# Mutating a minibinder against a bacterial CBS domain-containing protein

A phenylalanine on a helix near the C terminus is the landmark of this site on a bacterial CBS domain-containing protein. The starting design, a three-helix minibinder of 73 residues, lies against that helix and an arginine-rich one.

Target sequence: MNAIAPSAYHTLDVETLSHVTSARLPLQPIGDITMDSPASELVTDFAVTAGRSIQGSASIGQALATMKQAGVRLLLVHDHDGTFTGVVTSRELQGGRVVMRAMTRFNVQRDEVTTDMVQIPRAELQGIPLAVLKRARVGDLVETLRKSGESHLLVTEQGDDGKPSVRGLVAASRVGKALGLDLEHPPEARNFADICRAVLGKYE

Starting binder: SRFMRILVEVMVFMFEEVMEFPDMSEDRMRKEFIELLRNEVKDELGEDISDEEAEKYFRLFMRALRIWRRLNQ

Computed backbone of the complex, before any changes:
């Protein structure tokens, strides 16, 4: 018996492109952010840029490789059970600052540093519901970050199962960089930064 | 300048480490500072810095730290 079963699928209609004279280019980077700009312009929206994940037990080398392979700069961190535990970004891993802090704190060598040692843990993250964010301006993010002192804010939404889930992320460093403000550090660190600038200015 | 911004960020990071780990020795501060500064400059600017320059900036960090301590005693 050599009969071919009918296919459950159909050939899609196609067309030649001789009449198509343009192609859509990627959107340009955000350039002119002000306090009145929509807050959403400084959000990493996982619905637009797929969030990628990694296990907390994975090495930082595995985390960097995952970021490079996927073309992303942020990973969601999950434990063995699949529970969301925090986030890790490429800037911290490549710059070495957070890795050196982990080596010191956990008394381990660089090749022993795991993602959960360098992640920004969930307990240290705050979240903004998506509906609130859609009505917000950049200035609202600045005031929220200054009051909280947090390095990151998550964007949350009600998931498909009715439970809250992470939709996106706002980094204080990104907001600060866009506006020329220091939103990453507590007041003591900001005062120290001023002393540093004074010392460096005299030494030039 | 971009270098001075990086340098201030490294100095602030080390300040926060000192505040979290107050028993950290000067030798450990030096090693961490120099390694971090080299990594950040390489990552952000694609440049290397000499041992002499790195040591100079560590000493400026220590001066800033001493000033901060005097002002906050």
């Amino acid at each position: 018996m050599n009969a071919i079963a009918p296919s459950a699928y159909h050939t899609l209609d196609v067309e030649t492109l001789s009449h198509v004279t343009s192609a859509r280019l990627p959107l340009q980077p955000i350039g002119d952010i002000t306090m009145d700009s929509p807050a959403s312009e400084l959000v990493t929206d996982f619905a637009v840029t797929a969030g990628r994940s990694i296990q907390g037990s994975a090495s930082i080398g595995q985390a960097l490789a995952t970021m490079k392979q996927a073309g992303v700069r942020l990973l969601l961190v999950h434990d063995h059970d699949g529970t969301f535990t925090g986030v890790v970004t490429s800037r911290e891993l490549q710059g070495g600052r957070v890795v050196m802090r982990a080596m010191t704190r956990f008394n381990v060598q660089r090749d022993e540093v795991t993602t959960d040692m360098v992640q920004i843990p969930r307990a240290e993250l705050q979240g903004i519901p998506l509906a609130v964010l859609k009505r917000a301006r950049v200035g609202d993010l600045v005031e929220t970050l200054r009051k909280s002192g947090e390095s990151h804010l998550l964007v949350t939404e009600q998931g498909d199962d009715g439970k809250p889930s992470v939709r996106g992320l706002v980094a204080a460093s990104r907001v600060g960089k866009a506006l020329g403000l220091d939103l990453e550090h507590p007041p003591e660190a900001r005062n120290f930064a001023d002393i540093c600038r004074a010392v460096l200015g005299k030494y030039e | 300048s971009r270098f001075m911004r990086i340098l201030v960020e490294v100095m602030v990071f080390m300040f926060e480490e000192v505040m979290e780990f107050p028993d950290m020795s000067e030798d450990r501060m030096r090693k961490e500072f120099i390694e971090l500064l080299r990594n950040e400059v390489k990552d952000e600017l694609g440049e290397d810095i000499s041992d002499e320059e790195a040591e100079k900036y560590f000493r400026l960090f220590m001066r800033a730290l001493r000033i901060w301590r005097r002002l906050n005693q």

All structures and changes in affinity are computed by a model, not measured. Each step mutates the baseline, the best design so far, and its mutations carry forward only where stated. Mutations always refer to the binder.

## 1. F61Q

F61Q leaves predicted affinity about the same. The phenylalanine on helix 3 rests against target F192, which glutamine only grazes, so this aromatic pairing appears dispensable.

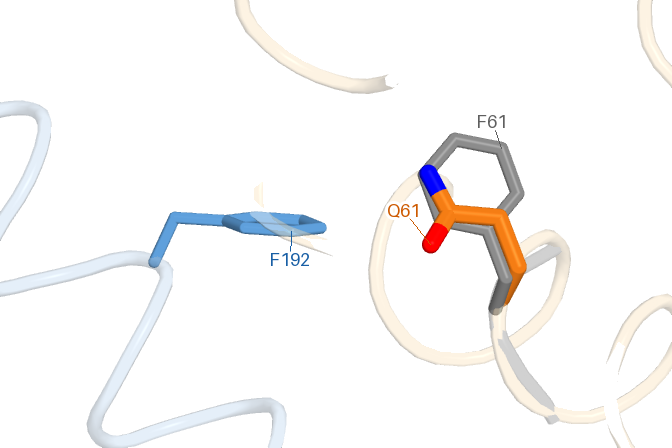
F61Q beside target F192, with the old side chain in gray, the new one in orange and the target in blue. Throughout, dashed lines are the polar contacts of just the one model drawn; the discussion ignores those that don't recur across predictions.

## 2. E35M + F61W

With E35M + F61W, predicted affinity is essentially unchanged. Methionine meets target M100 as the glutamate does, and tryptophan takes over the contact with target F192. Neither reaches a new partner.

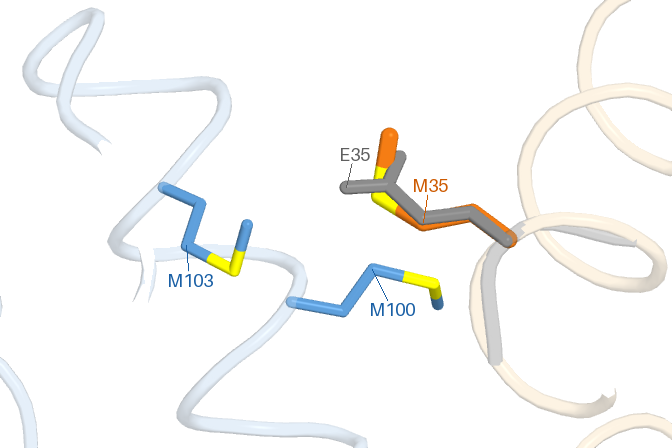
E35M with target M100 and M103.

## 3. F13Q + E35R

F13Q + E35R increases predicted affinity and becomes the baseline. Position 13 gives up target R97 and R101, while position 35 moves from target M100 to R110, despite the like charges. The pose shifts, and binder E9 and E16 form salt bridges with target R91 and R97 respectively, although binder E17 loses its bridge to target R101. The benefit may lie in this rearrangement, but neither mutation is isolated.

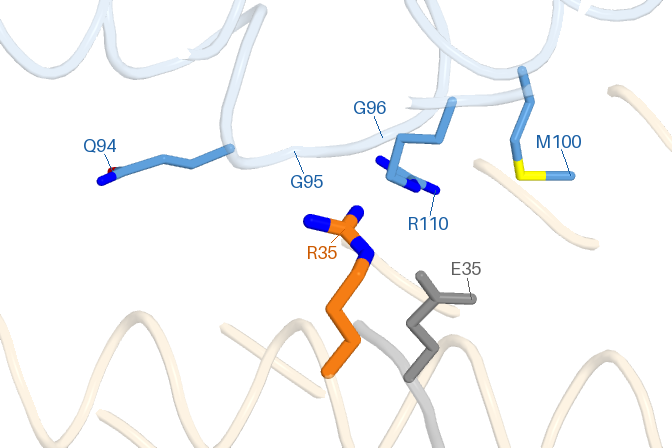
E35R with target Q94, G95, G96, M100 and R110.

## 4. V8Y + F15W

Predicted affinity is lower with V8Y + F15W. Tryptophan keeps the phenylalanine's partners, target E188, A189 and F192, whereas tyrosine trades target A193 for L200. The bridge from binder E9 to target R91 also breaks. A large ring may fit poorly in the valine's space.

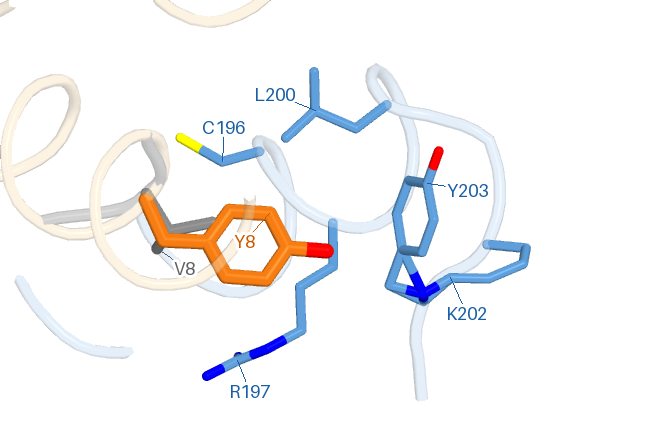
V8Y with target C196, R197 and L200.

## 5. F15W + E40Y

For F15W + E40Y, predicted affinity is higher, and both mutations are kept. Tryptophan again covers target E188, A189 and F192. Tyrosine lies against target Q94, which the glutamate scarcely reaches, and binder E16 switches its salt bridge from target R97 to R91. Since steps 4 and 5 share F15W, their difference points to the accompanying mutations.

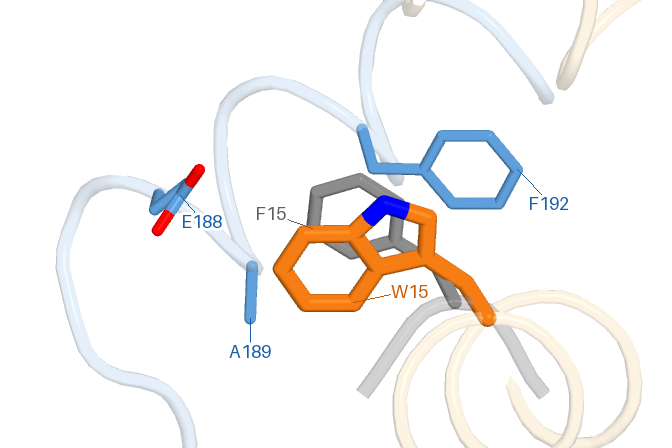
F15W with target E188, A189 and F192.

## 6. V8A + D43E

V8A + D43E decreases predicted affinity. Alanine loses the valine's contacts with target A193 and R197. Glutamate preserves the charge at position 43 but forfeits the salt bridge to target K68 and the hydrogen bond to target Q94. Either mutation could be responsible.

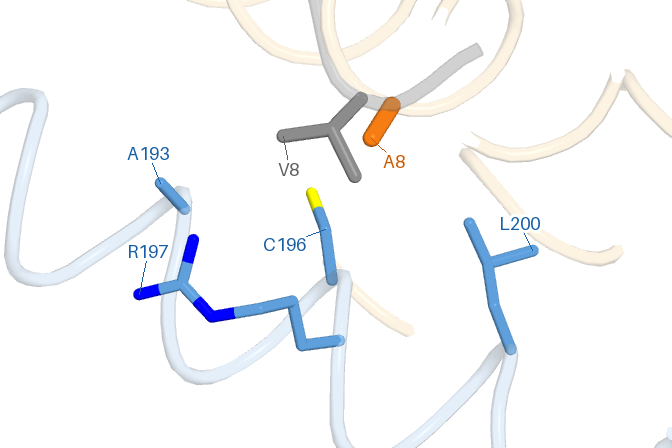
V8A with target A193, C196, R197 and L200.

## 7. R28E + F61N

Predicted affinity holds roughly steady with R28E + F61N. Binder R28 only brushes target M100, so reversing its charge sacrifices little contact. Asparagine largely withdraws from target F192, again suggesting that position 61 is tolerant.

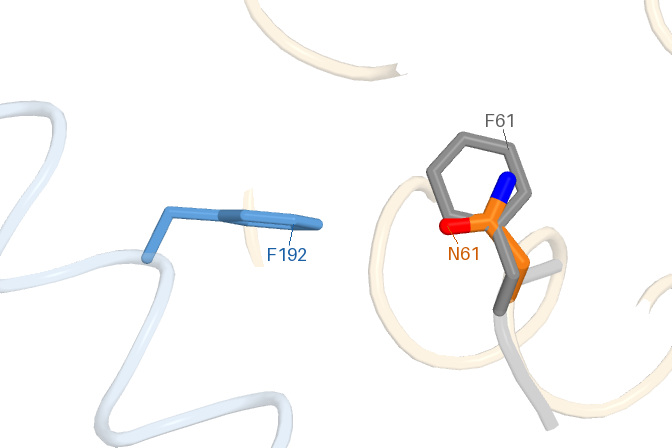
F61N beside target F192.

## 8. E32D

E32D lowers predicted affinity. The glutamate forms a salt bridge with target R110, whereas aspartate, a methylene shorter, makes no lasting contact with the target. The charge is identical, so reach is the likely explanation.

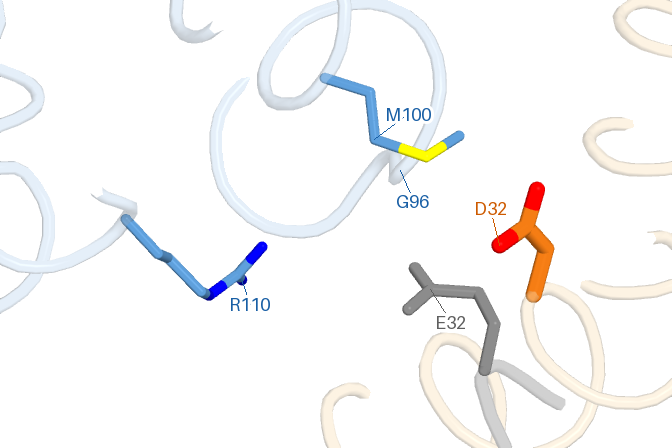
E32D with target G96, M100 and R110.

## 9. E9Y + W15E

With E9Y + W15E, predicted affinity decreases. Tyrosine leans on target H185 but loses the hydrogen bond to it and the salt bridge to target R91. Glutamate at position 15 still touches target F192 and pairs with target R190, yet leaves E188 and A189. The new bridge apparently cannot offset the combined losses.

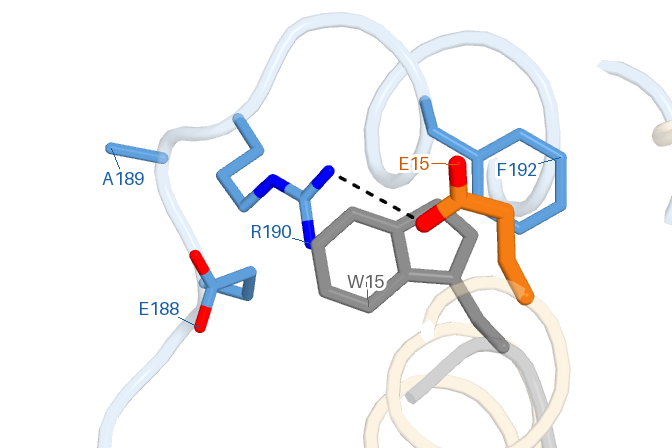
W15E with target E188, A189, R190 and F192.

## 10. E16D

Predicted affinity is lower after E16D. The shorter acid loses the salt bridge to target R91 and only skims target R97. Binder E9 and Q13 also part from R91, suggesting that the longer side chain supports a network around this arginine.

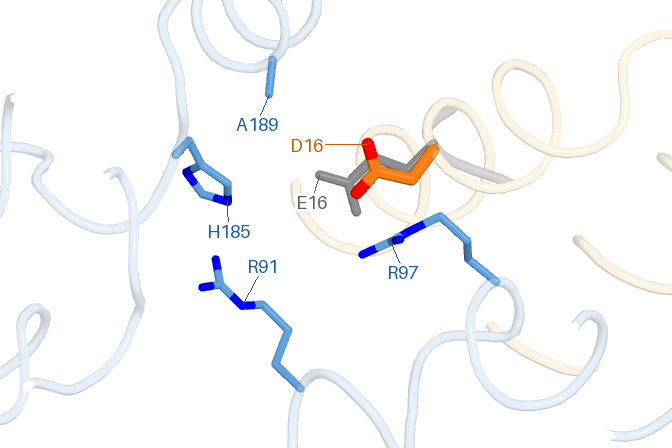
E16D with target R91, R97, H185 and A189.

## 11. E9V + M11F + R63Y

E9V + M11F + R63Y gives a lower predicted affinity. Valine cannot make the glutamate's polar links to target R91 and H185. Phenylalanine keeps the methionine's partners, target C196 and L200, while tyrosine retains target V199 but loses the hydrogen bond to target Y203. As in step 9, removing binder E9 is a plausible but unisolated cause.

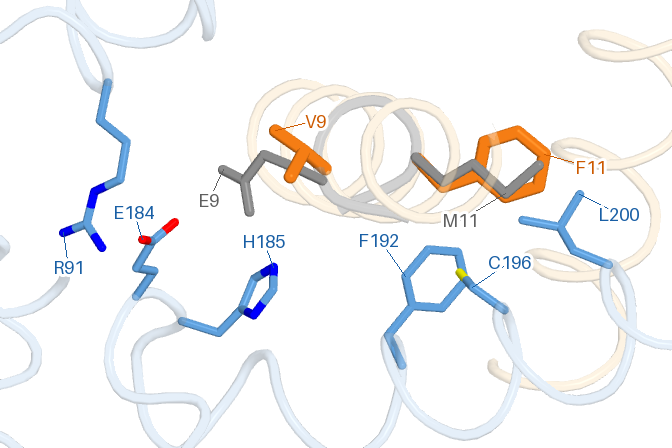
M11F and E9V with target R91, H185, C196 and L200.

## 12. D43F

D43F increases predicted affinity and joins the baseline. The aspartate's salt bridge to target K68 and hydrogen bond to target Q94 give way to a ring nestled among target L64, M67, K68, S90 and Q94. Burying this partly nonpolar patch is probably worth more than the polar links, which must compete with water.

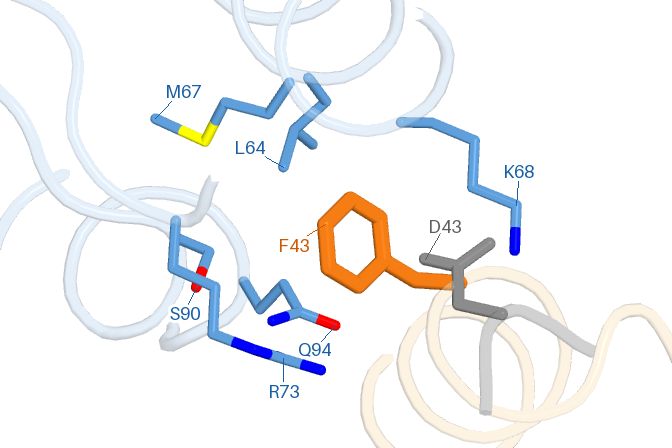
D43F with target L64, M67, K68, S90 and Q94.

## 13. F21Y

F21Y makes little difference to predicted affinity. This loop residue stays against target M100 but loses contact with target R97, and the added hydroxyl finds no hydrogen-bond partner on the target.

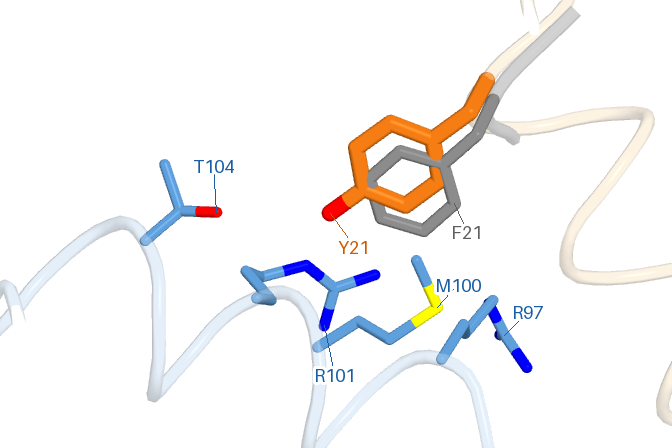
F21Y with target R97, M100, R101 and T104.

## 14. M4I + E17Q + F43Y

Predicted affinity stays near the baseline with M4I + E17Q + F43Y. Isoleucine draws back from target L200. Glutamine remains against target G96 and R97 but loses target M100 and the hydrogen bond to the G96 backbone. Tyrosine retains target L64, K68 and Q94, suggesting that this patch accepts either aromatic ring.

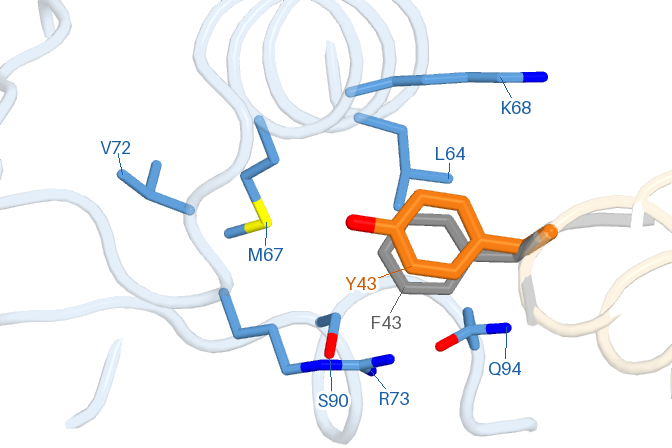
F43Y with target L64, M67, K68, S90 and Q94.

## 15. K42D + L60Y + A64P

With K42D + L60Y + A64P, predicted affinity is higher, and all three carry forward. Aspartate replaces a like charge near target K68 with a salt bridge. Tyrosine keeps target L200 but drops V199 and Y203. Proline adds target I195 and V199 to the alanine's contacts with F192 and C196. The charge pair and broader packing may both help, though proline usually strains a helix and its own effect is unknown.

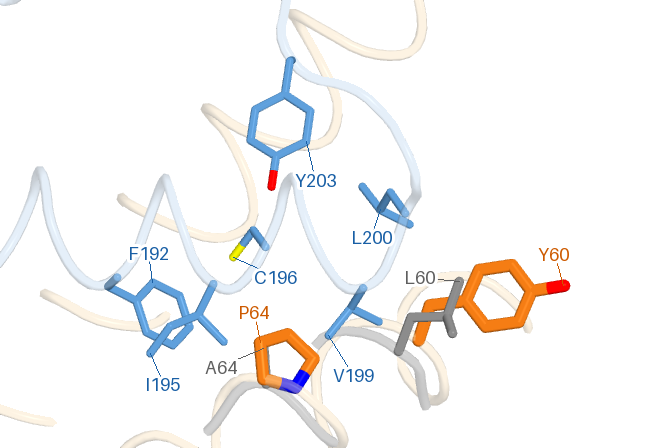
A64P and L60Y with target F192, I195, C196, V199 and L200.

## 16. F21M + F43T

F21M + F43T decreases predicted affinity sharply. Methionine keeps target M100 and loses R97, as the tolerated tyrosine does in step 13. Threonine vacates the patch around target L64 and M67, leaving only a faint contact with Q94. Losing the ring at position 43 is therefore the likelier cause.

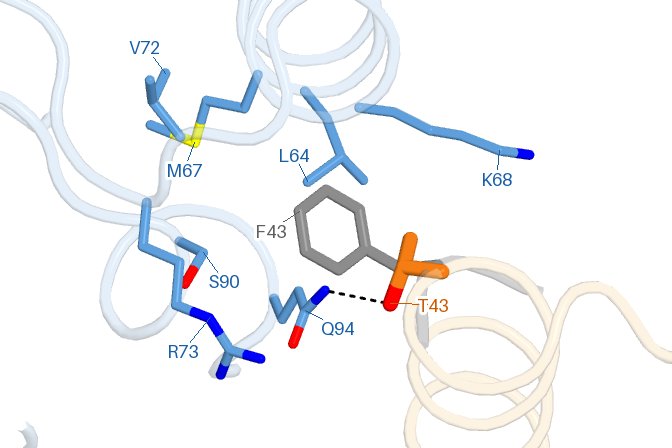
F43T with target L64, M67, K68, S90 and Q94.

## 17. W15L + E20Q

Predicted affinity is far lower with W15L + E20Q. Leucine reaches target F192 but no longer E188 or A189. Glutamine stays beside target R97 but, being neutral, loses the salt bridges to R97 and R101. The costs of reduced packing and lost charge cannot be separated.

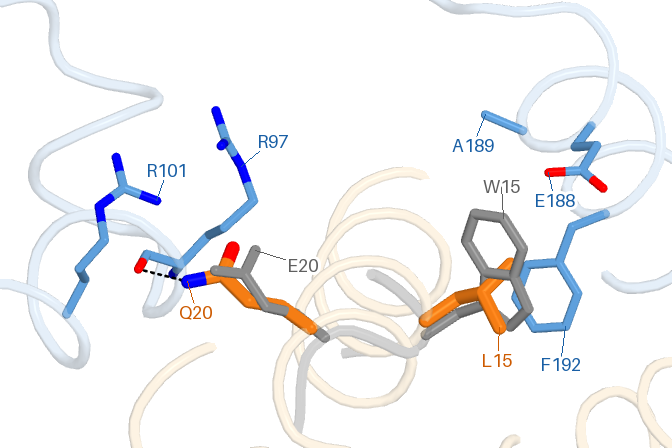
E20Q and W15L with target R97, R101, E188, A189 and F192.

## 18. L36I

L36I increases predicted affinity and is kept. Both isomers sit against target G95, so that contact does not explain the result. Binder Q13 and N39 gain hydrogen bonds to the backbone of target R91 and Q94 respectively, perhaps because the altered branching lets the helices settle differently.

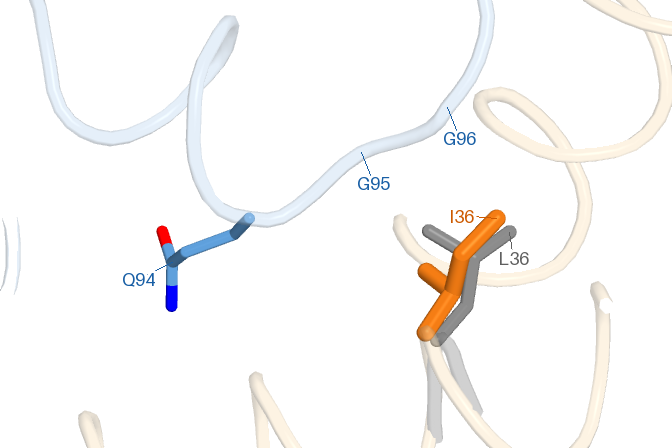
L36I with target Q94, G95 and G96.

## The resulting design

The best design is that of step 18, carrying F13Q + F15W + E35R + L36I + E40Y + K42D + D43F + L60Y + A64P. Its predicted affinity is far higher than that of the starting binder, and its interface is modelled with confidence.

Final binder: SRFMRILVEVMVQMWEEVMEFPDMSEDRMRKEFIRILRNYVDFELGEDISDEEAEKYFRYFMRPLRIWRRLNQ

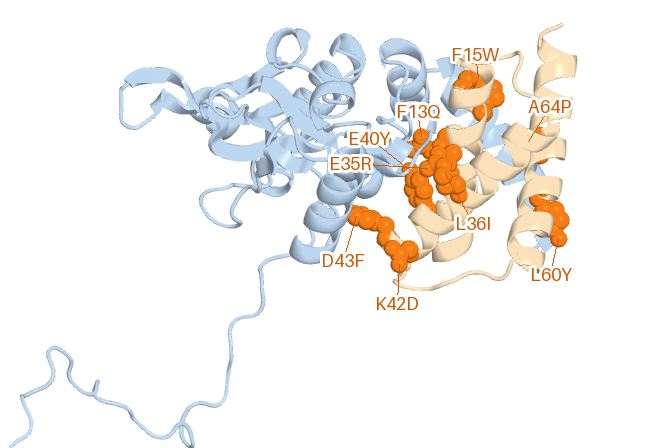
The final complex, with the target in pale blue, the binder in pale orange and side chains that differ from the start as orange spheres.

## What the target wants from a binder

The predictions favor an aromatic ring at binder position 43, against target L64, M67 and K68, and isoleucine over leucine at position 36, against target G95. They also favor glutamates at positions 16 and 32, long enough to reach target R91 and R110. Single mutations support each of these preferences.

Combined mutations give less direct support for acids at binder positions 9, 20 and 42, facing target R91, the R97 and R101 pair, and K68 respectively, and for tyrosine at position 40 beside target Q94. Along the target helix bearing F192, the favored binder surface is largely nonpolar: a large aromatic at position 15, a medium side chain such as valine at 8, and packing from M11, Y60, P64 and W68. Position 61 accepts aromatic and polar residues alike.

The predictions argue against shortening the glutamates at 16 and 32. More tentatively, they discourage removing the charge at 9 or 20, replacing the rings at 15 or 43 with smaller side chains, and putting either alanine or tyrosine at position 8.